How does a small protein grip a surface where charged carboxylates sit right beside aromatic rings? Acidic groups are costly to pull out of water, while rings tend to favor burial. That is the problem posed by a mostly helical site on a MafI family immunity protein from Rhizobium.

The target sequence, which may be one domain of the protein, is: MDVEKRVIELISSFNGRLPNEYVQEYISLAEHNECAVALENLCTQLYEYDIIPAGEELKAIQDLSKFMNLEETTWNFLR

The starting design is a 75-residue minibinder: MSELEKKMKLFREMLKEKKEIAAILGDPRAERFIFLFERAYEEFLRTGDVEKFEFAIQALRLFLKNEKRALAALQ

Every structure and outcome here is a computer's prediction, and none has been measured in a lab. The binder meets the target with helices 2 and 3, and each mutant is compared with the current lead, initially the starting design.

Is it true that A59M would impair recognition of the target? Yes, predicted recognition suffers badly. A59, on binder helix 3, nestles against target Y47 and F77, whereas the methionine mutant cannot be placed with confidence. The longer side chain probably has too little room.

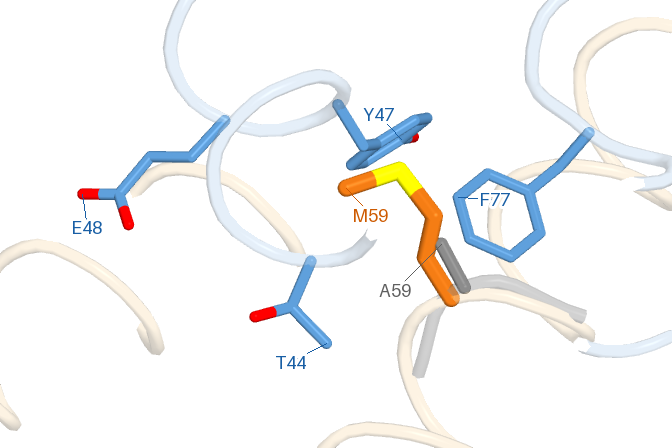
A59M is overlaid on the earlier pose near target T44, Y47, E48 and F77, with the old side chain gray, the new one orange and target residues blue. In every panel, a dashed line is a polar contact in that particular model; some don't hold up in repeat predictions, and the text doesn't count them.

Does the L62K mutant gain or lose affinity? It is predicted to lose a great deal. L62, on helix 3, lies against target E40, T44, T74 and F77, and with lysine no reliable binding arrangement emerges. Burying a charge here likely costs more than the nearby glutamate can repay.

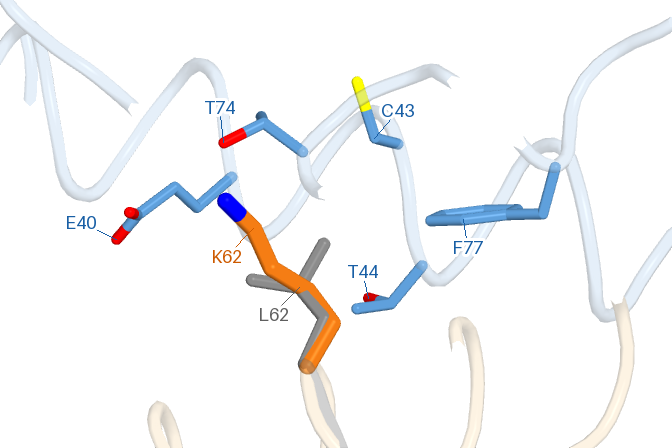
L62K is overlaid on the earlier pose beside target E40, T44, T74 and F77.

Should we keep or toss Q58L? Either, as modelled binding is about the same. Glutamine and leucine both touch target F77 from helix 3, so the greasier side chain seems to add little. The current lead keeps Q58.

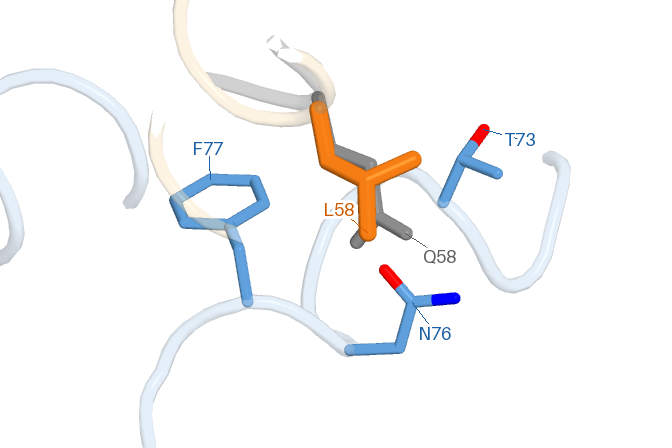
Q58L is shown with target T73, N76 and F77.

Does the R32M mutant retain less affinity than the current lead? Yes, far less is predicted. R32, on helix 2, rests against target E48 and forms a salt bridge with it. Methionine cannot pair charges, which may be why its binding geometry is uncertain.

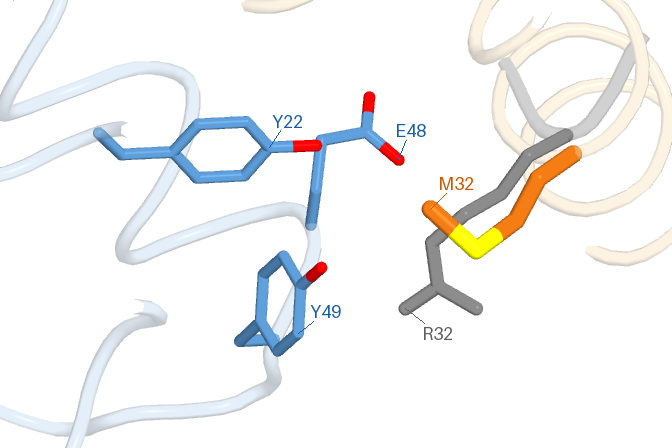
R32M appears beside target Y22, E48 and Y49.

What would R32K do to target engagement? Probably nothing much, by the prediction. Lysine gives up arginine's packing against target E48 but preserves the salt bridge, suggesting that the charge is what counts. R32 stays.

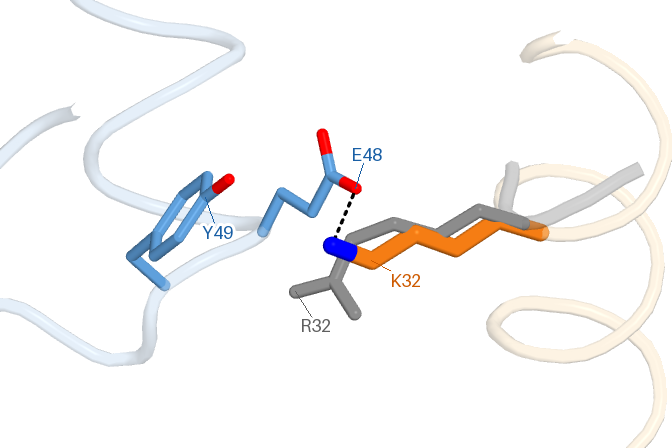
R32K is drawn with target E48 and Y49.

Would R69I impair recognition? Yes, computed recognition is weaker. From helix 3, R69 leans on target V37 and pairs with target E40. Isoleucine leaves the complex poorly defined, perhaps because it has neither the reach nor the charge of arginine.

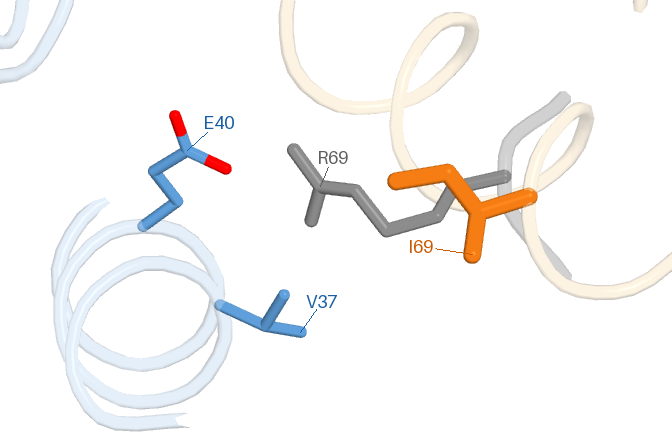
R69I is shown near target V37 and E40.

Is affinity gained or lost with K65N? The prediction is a loss. K65, also on helix 3, makes its own salt bridge to target E40, and the mutant finds no convincing placement. Short, neutral asparagine presumably cannot replace that attraction.

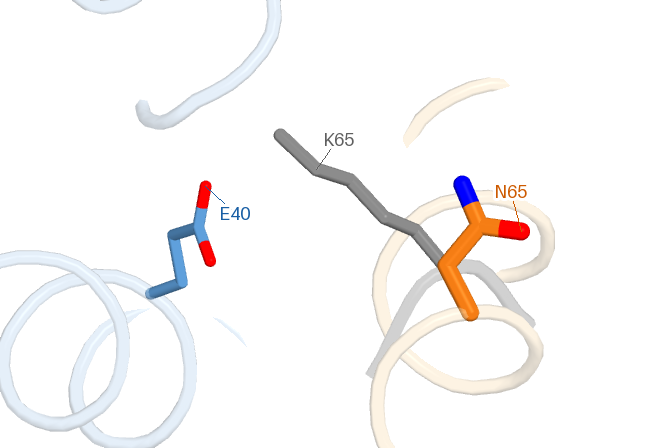
K65N appears with target E40.

Is R32W one to keep or toss? Toss, since predicted binding is much worse. The salt bridge to target E48 is no longer possible, and the model cannot settle the binder on the site. A large ring appears to be no substitute for positive charge.

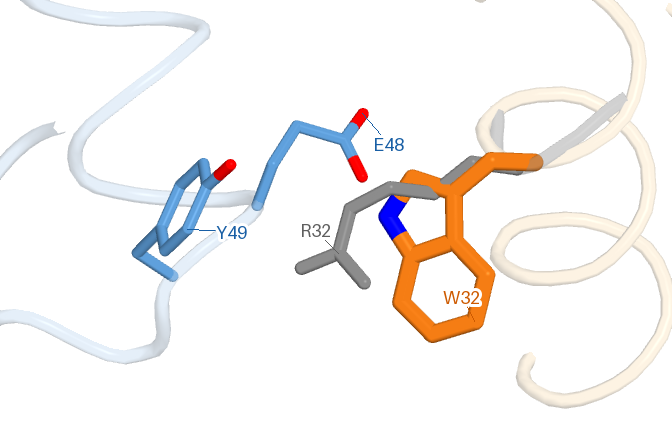
R32W is drawn beside target E48 and Y49.

Does the F63K mutant hold less affinity than the current lead? No, it is predicted to hold far more, and it takes over as the current lead. On helix 3, F63 touches only target T44. Lysine keeps that contact, hydrogen bonds to target Q45, and both packs and pairs with target E48.

The neighbors shift too. Binder K18 and F37 reach target E48 and binder F33 meets target Y49, while binder R32 loses its hold on target E48 and binder Q58 leaves target F77. A flexible polar side chain plausibly suits this polar patch better than a ring.

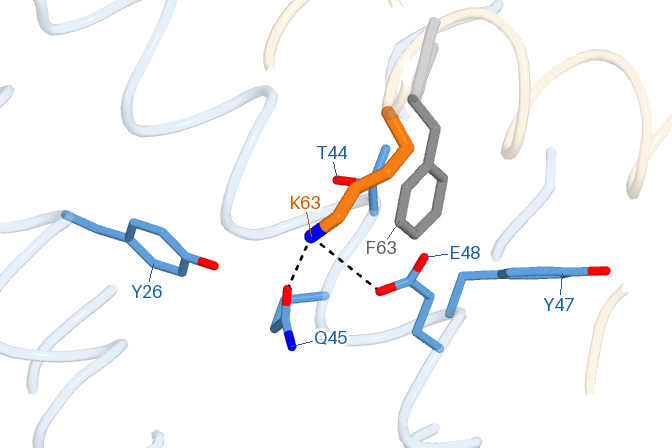
F63K is shown among target Y26, T44, Q45, Y47 and E48.

How would R32E affect engagement? Expect it to be much weaker. R32 now only grazes target E48 and Y49, and glutamate makes no lasting contact at all. Binder N66 also loses a hydrogen bond to target E40. Repulsion from target E48 is a likely cause, since charges act without touching.

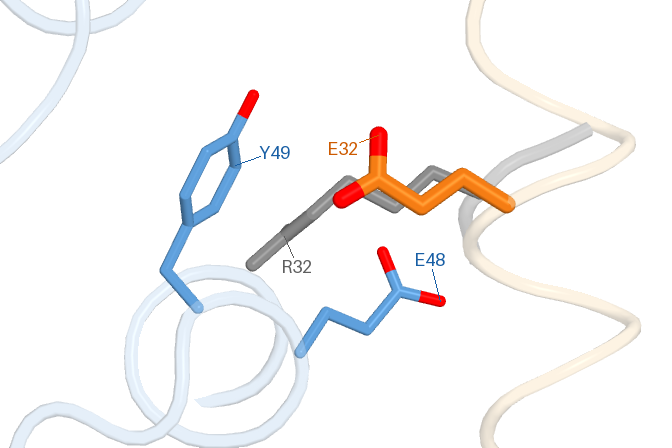
R32E appears near target E48 and Y49.

Is it true that F33M would impair recognition? No, predicted recognition improves, and the substitution joins F63K in the current lead. On helix 2, phenylalanine contacts target E48 and Y49, whereas methionine lies against T44 and E48.

Binder R32 regains its salt bridge to target E48, and binder R29 forms one with target E25. Binder K18 and F37 let go of target E48, and binder F55 of target N76. The flexible methionine may let helix 2 seat more comfortably.

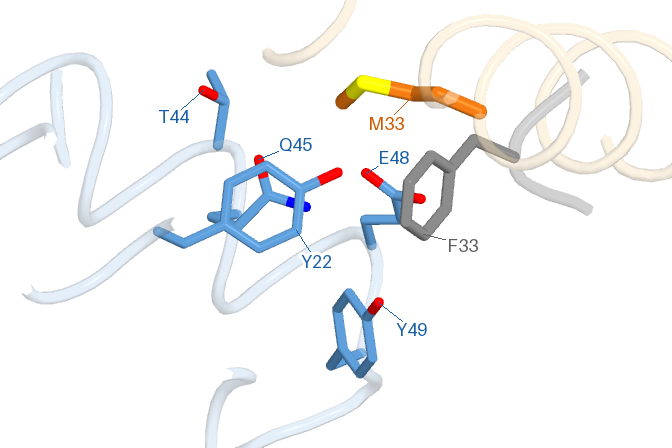
F33M is drawn with target Y22, T44, Q45, E48 and Y49.

Does the L36K mutant gain or lose affinity? It gains in the prediction, so L36K is carried forward too. Like leucine, lysine reaches from helix 2 to cover target Y47 and E48, but its charged tip adds a salt bridge to D50 in a target loop. That extra pairing probably explains the improvement.

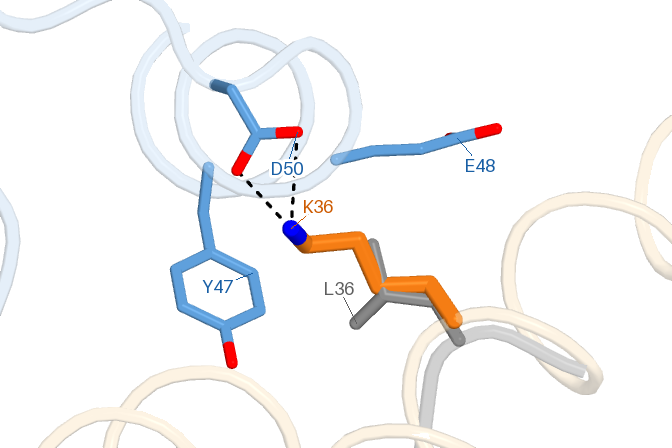
L36K is shown beside target Y47, E48 and D50.

Keep or toss A59S? Toss, because computed binding falls sharply. Serine touches target Y47 and F77 just as alanine does, and binder K63 picks up a hydrogen bond to target Q45, so the contacts do not explain the drop. One possibility is the cost of burying a hydroxyl against the rings.

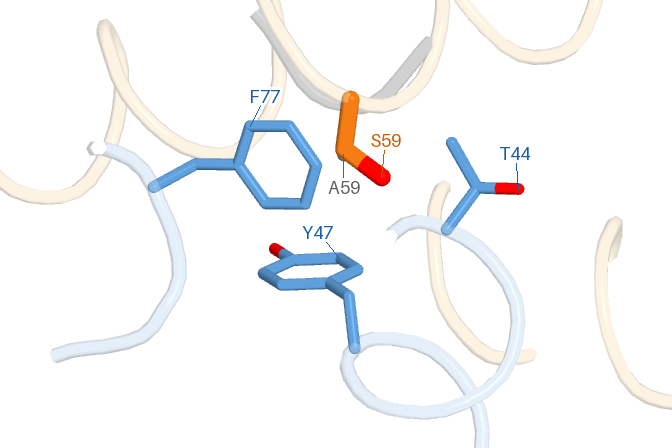
A59S appears with target T44, Y47 and F77.

Does the K36F mutant retain less affinity than the current lead? Yes, its expected affinity is lower. Phenylalanine still covers target Y47 and E48 but forfeits the salt bridge to target D50. Binder M33 and A56 gain backbone hydrogen bonds and binder F55 gains packing, while binder R32 and Q58 lose some. The gains apparently do not make up for the missing charge pair.

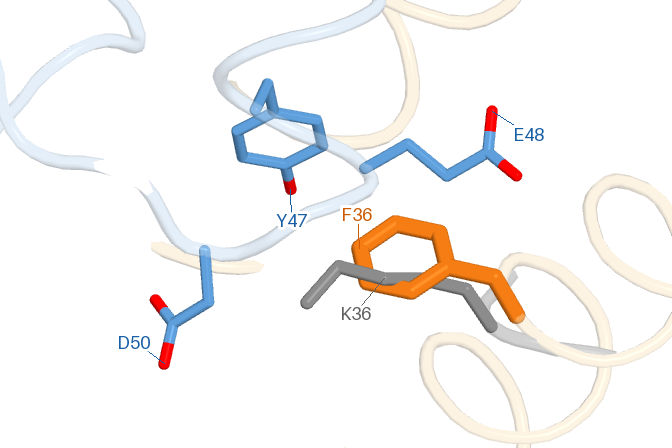
K36F is drawn near target Y47, E48 and D50.

What does R69W mean for engagement? Little change is predicted, and R69 stays. In the current lead, arginine touches target V37 without its earlier salt bridge. Tryptophan spreads across target L29, E34 and V37, and binder K63 adds a hydrogen bond to target N41, yet the wider footprint brings no clear benefit.

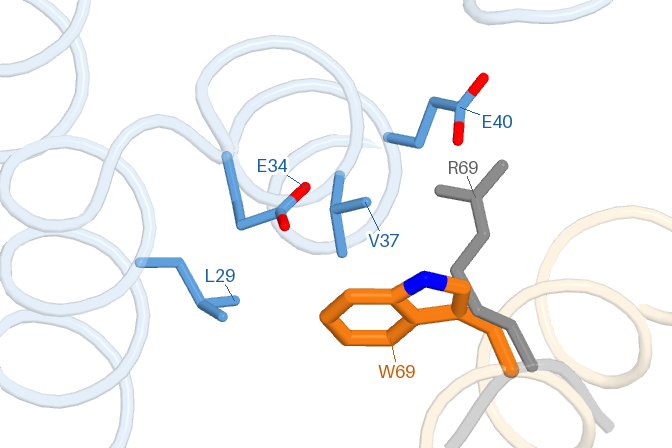
R69W is shown with target L29, E34, V37 and E40.

Would K63N impair recognition? No, modelled recognition holds steady, and the current lead keeps K63. By now lysine simply rests on target T44, as does asparagine. This hints that F63K helped largely by removing the ring, though the surrounding residues have since changed.

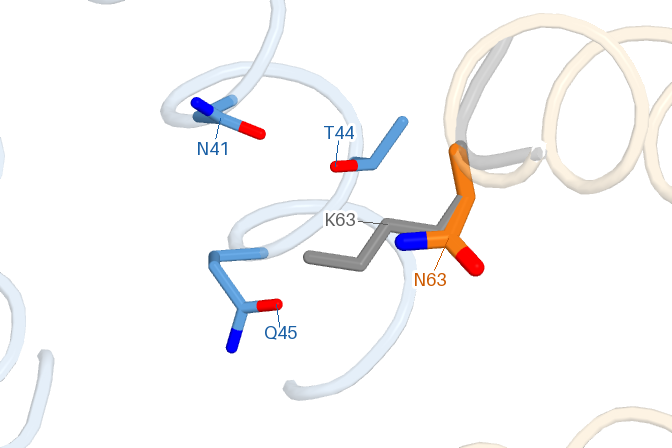
K63N appears beside target N41, T44 and Q45.

Does affinity rise or fall with K63Y? It is predicted to fall steeply. Tyrosine keeps the contact with target T44 and adds hydrogen bonds to target Q45 and E48, while binder N66 switches its hydrogen bond from target E40 to N41. Those contacts alone do not account for the loss, but it fits the idea that an aromatic ring sits poorly here.

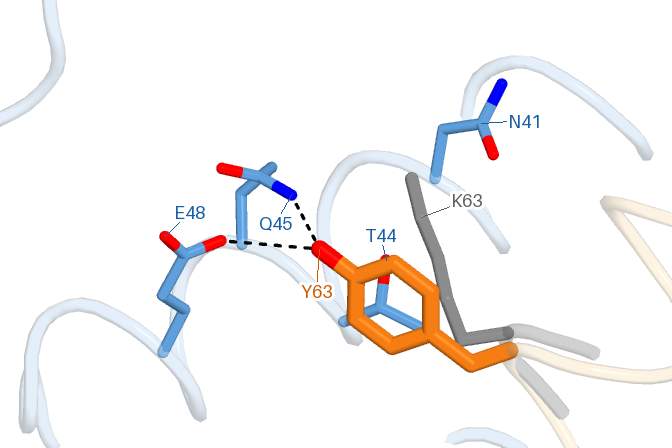
K63Y is drawn with target N41, T44, Q45 and E48.

Should L62Y be kept or tossed? Tossed, as predicted binding is far worse. Tyrosine holds on to target E40 and T74, but trades leucine's contacts with target T44 and F77 for packing and a hydrogen bond at T73. New contacts from binder M33, Q58 and K63 do not rescue it. The ring probably cannot fit the space that leucine fills.

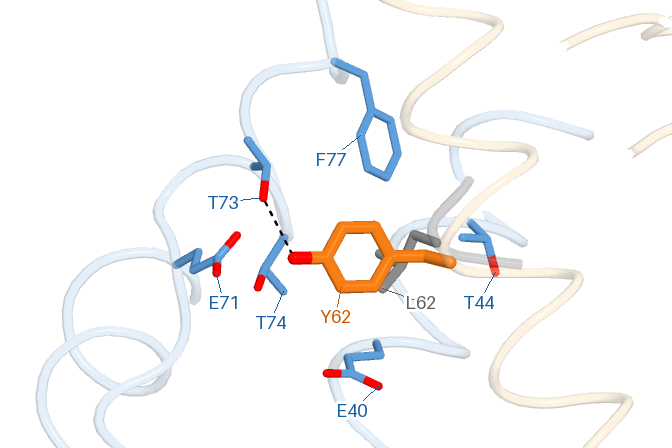
L62Y is shown among target E40, T44, T73, T74 and F77.

The best design overall is F63K+F33M+L36K, which has a confidently modelled interface and is predicted to bind far better than the start. Its sequence is: MSELEKKMKLFREMLKEKKEIAAILGDPRAERMIFKFERAYEEFLRTGDVEKFEFAIQALRLKLKNEKRALAALQ

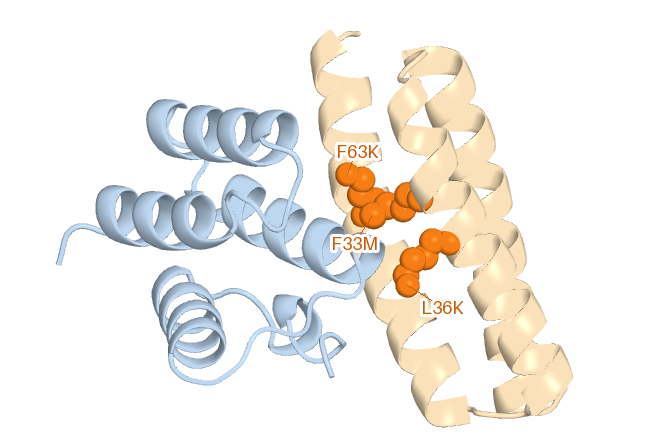
The final complex has the target in pale blue and the binder in pale orange, with the side chains changed by F63K+F33M+L36K as orange spheres.

The predictions favor a snug nonpolar center on binder helix 3, with tiny A59 against target Y47 and F77, and aliphatic L62 against target T44 and F77. Bulkier or more polar replacements fare badly at both. Binder position 63 does best with a polar, nonaromatic residue such as lysine or asparagine, and position 33 prefers methionine to phenylalanine.

Around that center, they favor positive charges facing the target's acids: arginine or lysine at binder position 32 for E48, lysine at 36 for D50, and lysine at 65 for E40. Avoid neutralizing these positions or putting an acid at 32. There is more freedom at binder position 58, which accepts leucine, and some at 69, where tryptophan is tolerated in the final design although isoleucine sets back the starting one.